Fitting a Minibinder to a LexA Domain Protein from Afipia

A phenylalanine near the C-terminus of the target lies in a cradle of binder isoleucines and leucine, part of a hydrophobic site bordered by acidic residues. The target is a LexA repressor DNA-binding domain-containing protein from a species of Afipia, and its partner is a 68-residue minibinder. None of these binders has been made or assayed; all structures and binding effects are computed.

Target sequence: MNATARTVQFGLTPRQQECLDAIKAHIATHHCAPTRGELADALGLRSKGHVNLMLASLEARGWIKVQPNAARAIVVLSKTDDDLSPAVEAALQAHCERTGERRADIINDAVMLFLDGVAYDGDDL

Starting binder: MSKKEKKDILDLIEMIILARIRVKKERRNGKISDEYYQKLYFYIYKRNKRYAKIFLRIVKKLKKKYLN

The binder's first helix lays I9, L12, I13 and I16 against that phenylalanine, target F114, and continues past target L84, V88, L92 and H95. Its third helix covers the target from L113 to D121. Each mutant is built on the current lead, the best design up to that point, and compared with it. Edits always name binder residues.

For R20A/K24R, predicted binding to the target is lower. Binder R20 forms salt bridges with target E101 and D109 and leans on I106, all of which alanine gives up. The new R24 keeps the bridge to target E101 and reaches D109 and H95, while binder I17 and I21 gain some packing. These gains apparently fall short of compensating, and the starting design remains the current lead.

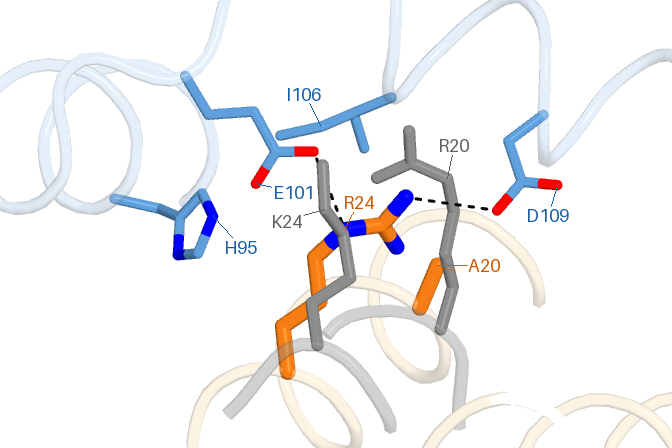
R20A/K24R beside target H95, E101, I106 and D109, with old side chains in gray, new ones in orange and target residues in blue. Dashes in these pictures mark polar contacts in a single prediction; the text counts only contacts that most of the models share.

If this binder is edited by I16E/I54V, it is expected to bind far less strongly, and it has no reliable placement on the target. Binder I16 sits against target A110, L113 and F114, where a carboxylate would probably shed water without finding a partner. Valine also shortens the side chain covering target G117, V118 and D121.

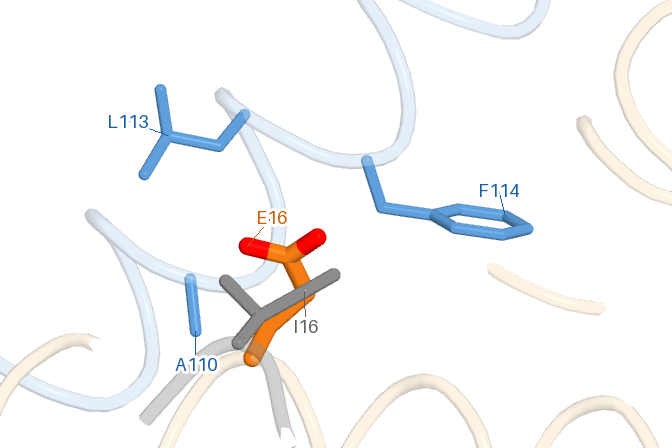
I16E with target A110, L113 and F114.

Under the E14K/R28F variant, interaction with the target is predicted to be strongly disfavoured, with no well-defined complex. Binder E14 lies along target L84 and V88 and hydrogen bonds to the S85 backbone. Lysine cannot accept a hydrogen bond, which may matter here. R28F removes a positive charge near target R98, but any relief is insufficient.

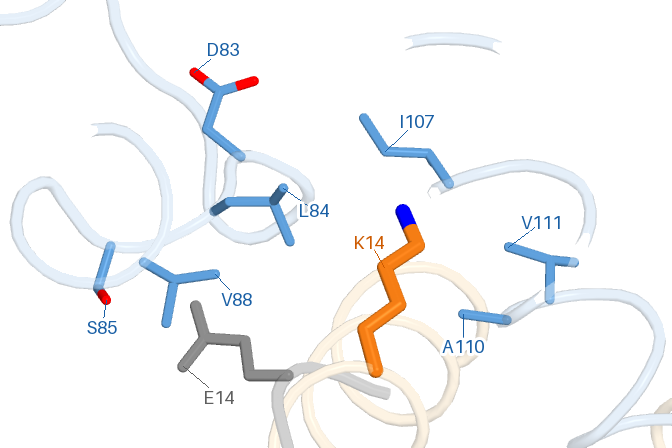
E14K, overlaid on the earlier design's pose, near target L84, S85 and V88.

For I9L/I17L, computed binding is much lower, and the binder's position becomes uncertain. Binder I9 touches target F114, and binder I17 fits against target L84 and A110. Leucine preserves size and hydrophobicity while moving the branch point, so shape seems to matter at one or both positions.

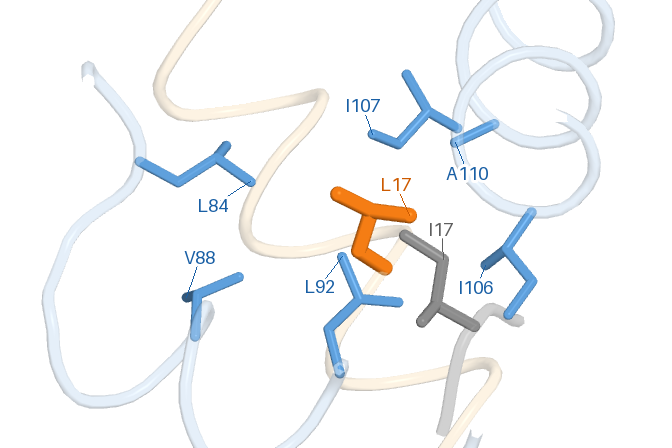
I17L among target L84, V88, I107 and A110.

With R20F/I58F, the binder is expected to bind far less strongly, and no convincing complex emerges. The salt bridges from binder R20 to target E101 and D109 become impossible, while a second ring replaces the isoleucine resting on target L113. Either rigid ring may be too bulky for its place.

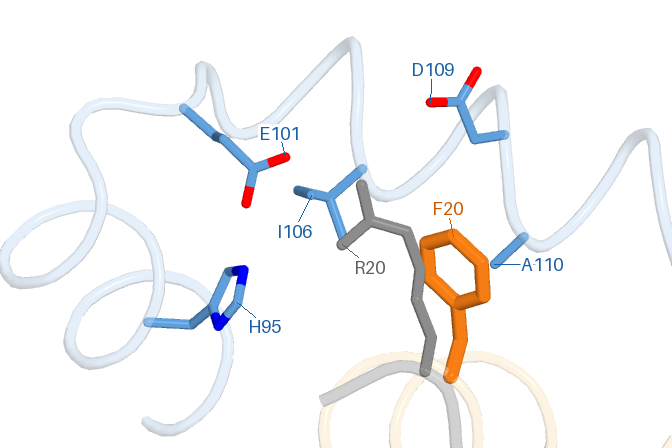
R20F with target E101, I106, D109 and A110.

Under L10I/Q38L, the modelled interaction is strongly disfavoured, leaving no dependable binding mode. Binder L10 rests on target D82, whereas Q38, on the binder's second helix, has no lasting contact with the target. These contacts do not explain so large a loss.

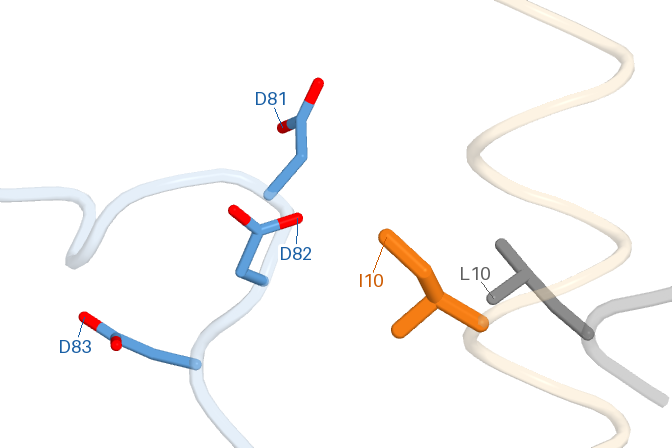
L10I beside target D81, D82 and D83.

For K6N/I17D, predicted binding is much lower, and the binder no longer settles on the site. Asparagine forfeits the salt bridge from binder K6 to target D82. Aspartate brings a charge to where binder I17 meets target L84 and A110, a likely penalty on a nonpolar patch with acidic surroundings.

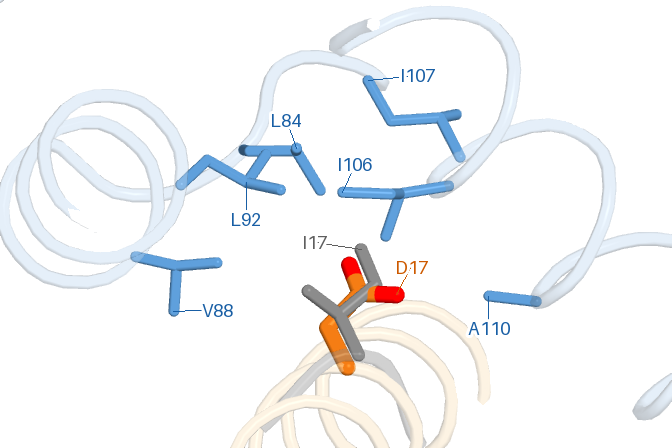
I17D, overlaid on the earlier design's pose, among target L84, V88 and A110.

If the binder is edited by K3P/Y51F, it is predicted to bind more strongly. Position 3 has no persistent target contact before or after, and either ring at position 51 only grazes target F114, so the contacts offer no explanation. Proline may suit the start of the first helix, or losing the hydroxyl may suit nonpolar surroundings. Both edits enter the current lead.

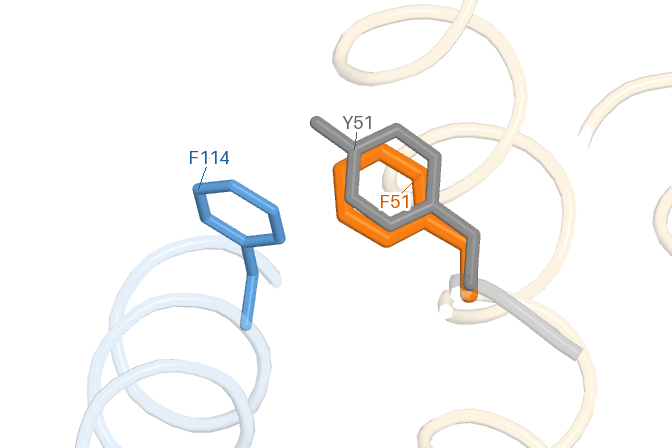
Y51F near target F114.

Under the K24R/R50I variant, interaction is expected to be strongly disfavoured, and the bound position is unresolved. Arginine preserves the charge that binder K24 offers to target E101, but isoleucine cannot replace the salt bridge from binder R50 to target D121. That loss is a plausible cause, although the edits are not separated.

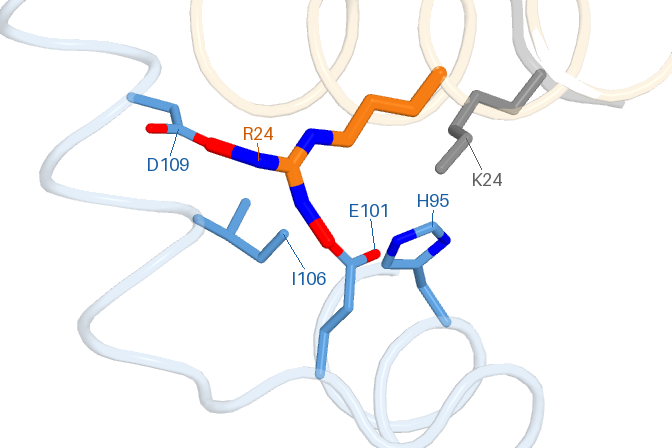
K24R with target H95, E101, I106 and D109.

For R20A/I21W, computed binding is far lower, with no trustworthy arrangement of the two chains. Alanine removes the reach of binder R20 to target E101, I106 and D109. Binder I21 nestles against target A91, L92 and H95, where tryptophan may be too large to fit.

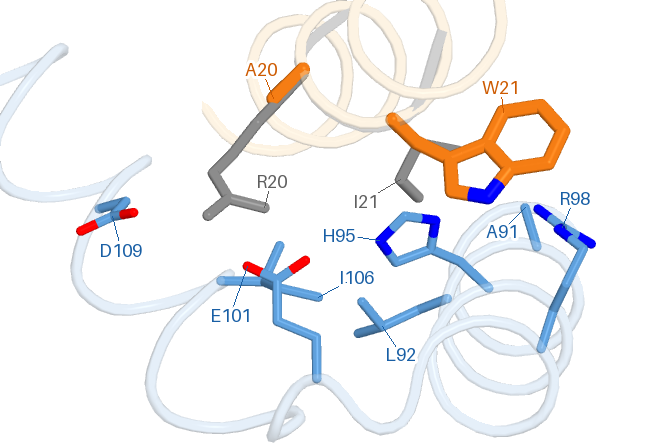
R20A/I21W, overlaid on the earlier design's pose, near target A91, L92, H95, E101 and D109.

Edited by L18Y/R50E, the binder is predicted to bind much less strongly and lacks a clear placement. Tyrosine puts a larger, more polar group where binder L18 meets target V88. Glutamate reverses the charge facing target D121, presumably turning attraction into repulsion.

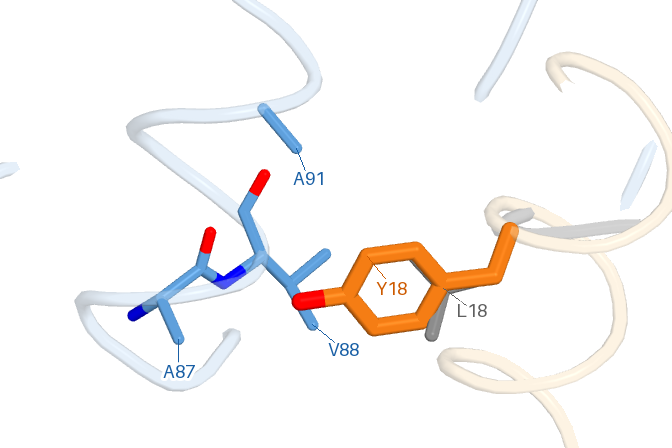
L18Y beside target A87, V88 and A91.

Under E14R/I58L, the computed interaction is strongly disfavoured, and the complex is poorly defined. Arginine might seem suited to an acidic target, but its long side chain cannot accept a hydrogen bond from the target S85 backbone as glutamate can. The reshaped contact between binder position 58 and target L113 could also contribute.

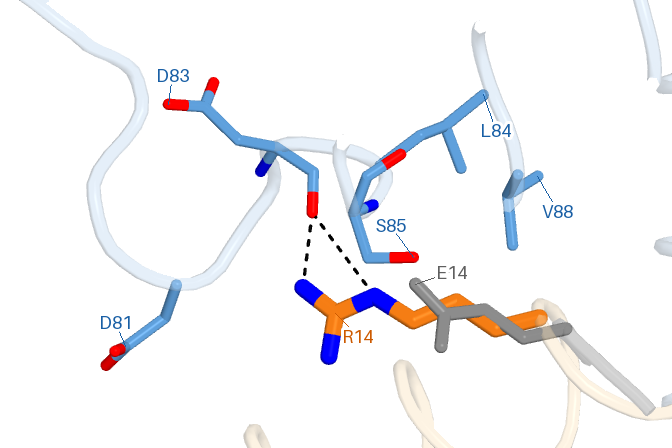
E14R near target D83, L84, S85 and V88.

For E14Q/R20L, predicted binding is higher. Binder Q14 retains the packing against target L84 and V88 and the bond to the S85 backbone, and adds a hydrogen bond to S85 itself. A neutral amide may also sit more comfortably near the target's acidic loop. Binder L20 only brushes target I106, D109 and A110, so the mutant improves despite losing the arginine's salt bridges. Both edits join the current lead.

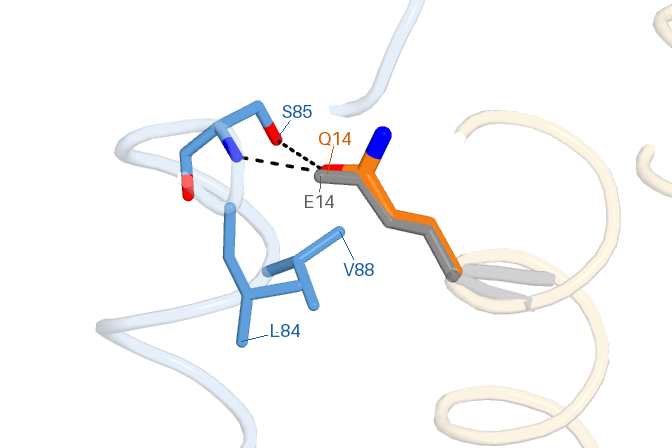
E14Q with target L84, S85 and V88, the old binder overlaid on the new pose.

If this binder is edited by I9Y/L62E, it is expected to bind far less strongly, with no settled position on the target. Tyrosine may crowd target F114 where binder I9 fits. Glutamate places a charge where binder L62 lightly touches the nonpolar target L113.

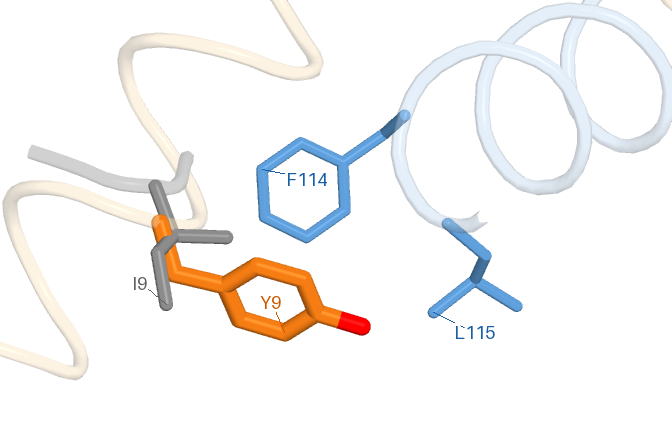
I9Y beside target F114 and L115.

Under the I13W/I21S variant, interaction is predicted to be strongly disfavoured, and no credible complex remains. Binder I13 lies against target F114, and binder I21 against target L92 and H95. Tryptophan probably overfills the first space, while the small, polar serine may leave the second uncovered.

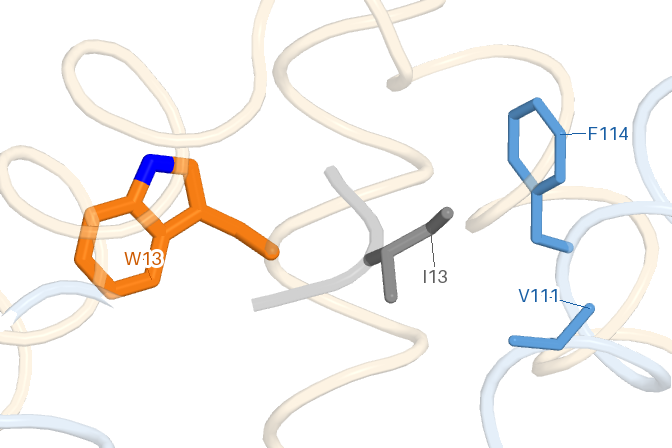
I13W, overlaid on the earlier design's pose, with target V111 and F114.

For L10N/Q14L, modelled binding is much lower. Asparagine loses the light contact of binder L10 with target D81, D83 and L84. Binder L14 still lies against target L84 and V88, and binder I21 gains contact with target A91, but the hydrogen bonds to target S85 disappear. This suggests that packing alone is not enough at position 14.

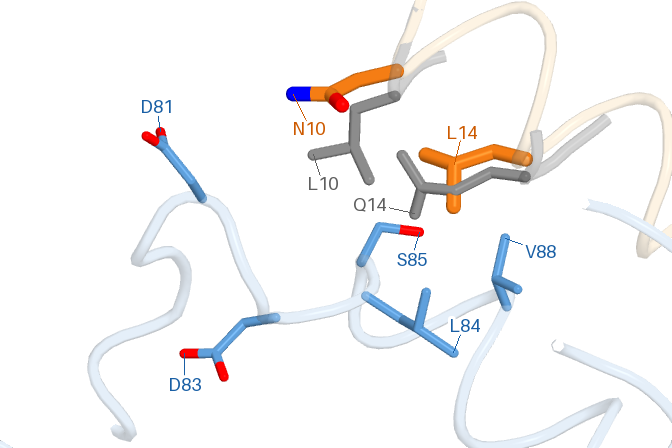
L10N/Q14L near target D81, D83, L84, S85 and V88.

With K6Q/L10F, the binder is expected to bind about as strongly. Glutamine gives up the contact between binder K6 and target D81, while binder F10 packs more fully than leucine against target D83 and L84. The loss and gain may cancel, and neither edit is kept.

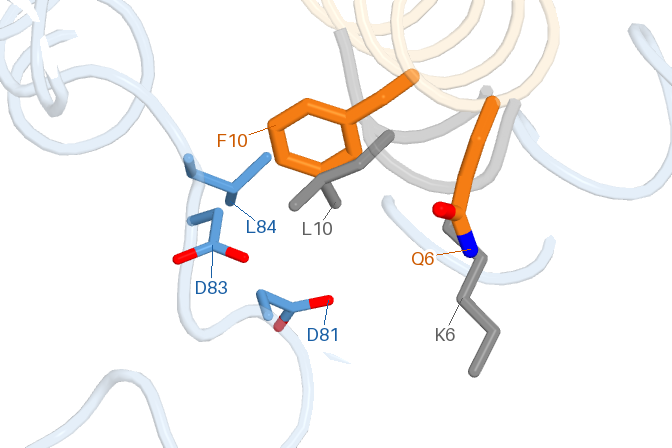
K6Q/L10F beside target D81, D83 and L84.

Under K24R/I54P, the predicted interaction is strongly disfavoured, and the binder cannot be placed with confidence. Binder I54 covers target G117, V118 and D121 from within the third helix, which proline is likely to distort because it lacks a backbone amide hydrogen. Arginine may also disturb the fit of binder position 24 against target H95 and E101.

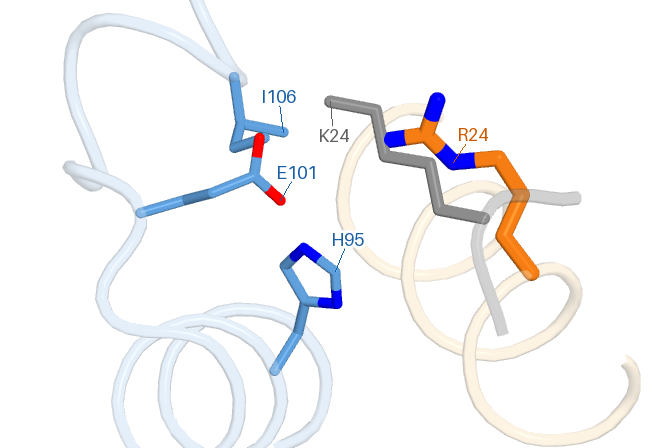
K24R, overlaid on the earlier design's pose, with target H95, E101 and I106.

For K7R/L20I, predicted binding is higher. Binder K7 has no stable target contact, whereas R7 forms a salt bridge with target D81 and rests against target Q17. Binder I20 replaces leucine's glancing contacts with packing against target D109, A110 and L113. The binder's second helix also engages, with Y43 against target G11 and R47 hydrogen bonded to the backbone of target L12. Either edit may drive the gain, and both are kept.

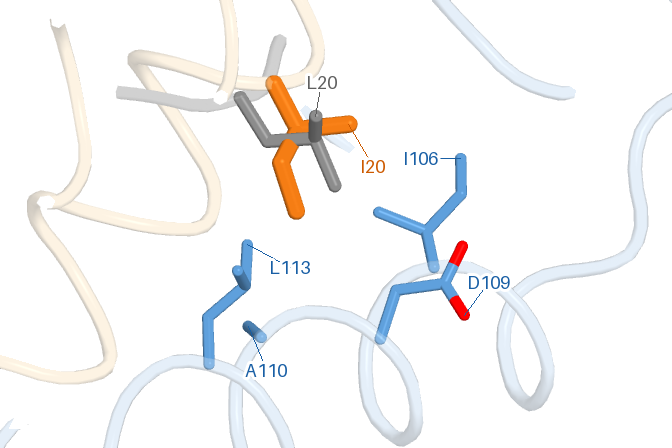
L20I among target I106, D109, A110 and L113.

The best design overall therefore carries K3P/K7R/E14Q/R20I/Y51F. It is predicted to bind far better than the starting binder, through a confidently modelled interface.

Final binder: MSPKEKRDILDLIQMIILAIIRVKKERRNGKISDEYYQKLYFYIYKRNKRFAKIFLRIVKKLKKKYLN

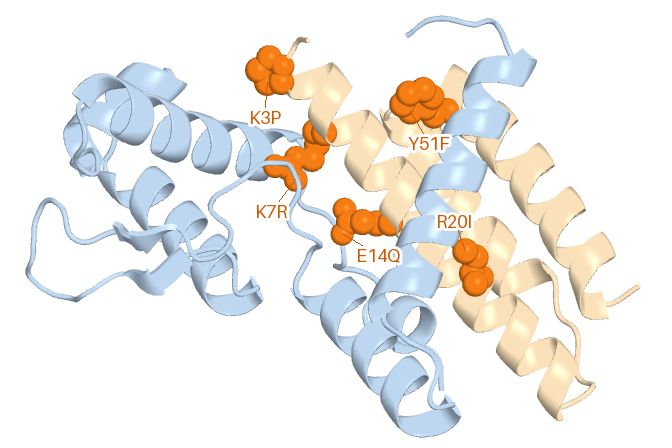
The final complex, with the target in pale blue, the binder in pale orange and side chains that differ from the start as orange spheres.

The predictions favour a binder with a stripe of branched aliphatic side chains along its first helix. Binder I9, L12, I13 and I16 surround target F114, while binder I17, L18 and I21 cover target L84, V88, L92 and H95. From the binder's third helix, I54 meets target G117 and V118, and I58 and L62 meet target L113. At binder position 20, a medium-sized hydrophobic residue can replace the salt-bridging arginine, with isoleucine packing more fully than leucine.

Around this core, the favoured design has glutamine at position 14 to hydrogen bond with target S85, and positive charges at 7, 24 and 50 to pair with target D81, E101 and D121 respectively. Leucine or phenylalanine appears acceptable at binder position 10. Binder M15, L40, Y43 and R47 extend the interface to the target's F10 to L12 loop, and binder I9 and F51 reach target L125.

Because every mutant carries paired edits, the cautions for single positions are inferences. The predictions argue against acidic residues at binder positions 16, 17, 50 and 62, large rings at 9, 13, 18, 20, 21 and 58, basic or purely hydrophobic residues at 14, and proline within the third helix. Even exchanges between isoleucine and leucine deserve care, since this site appears to select for shape as well as hydrophobicity.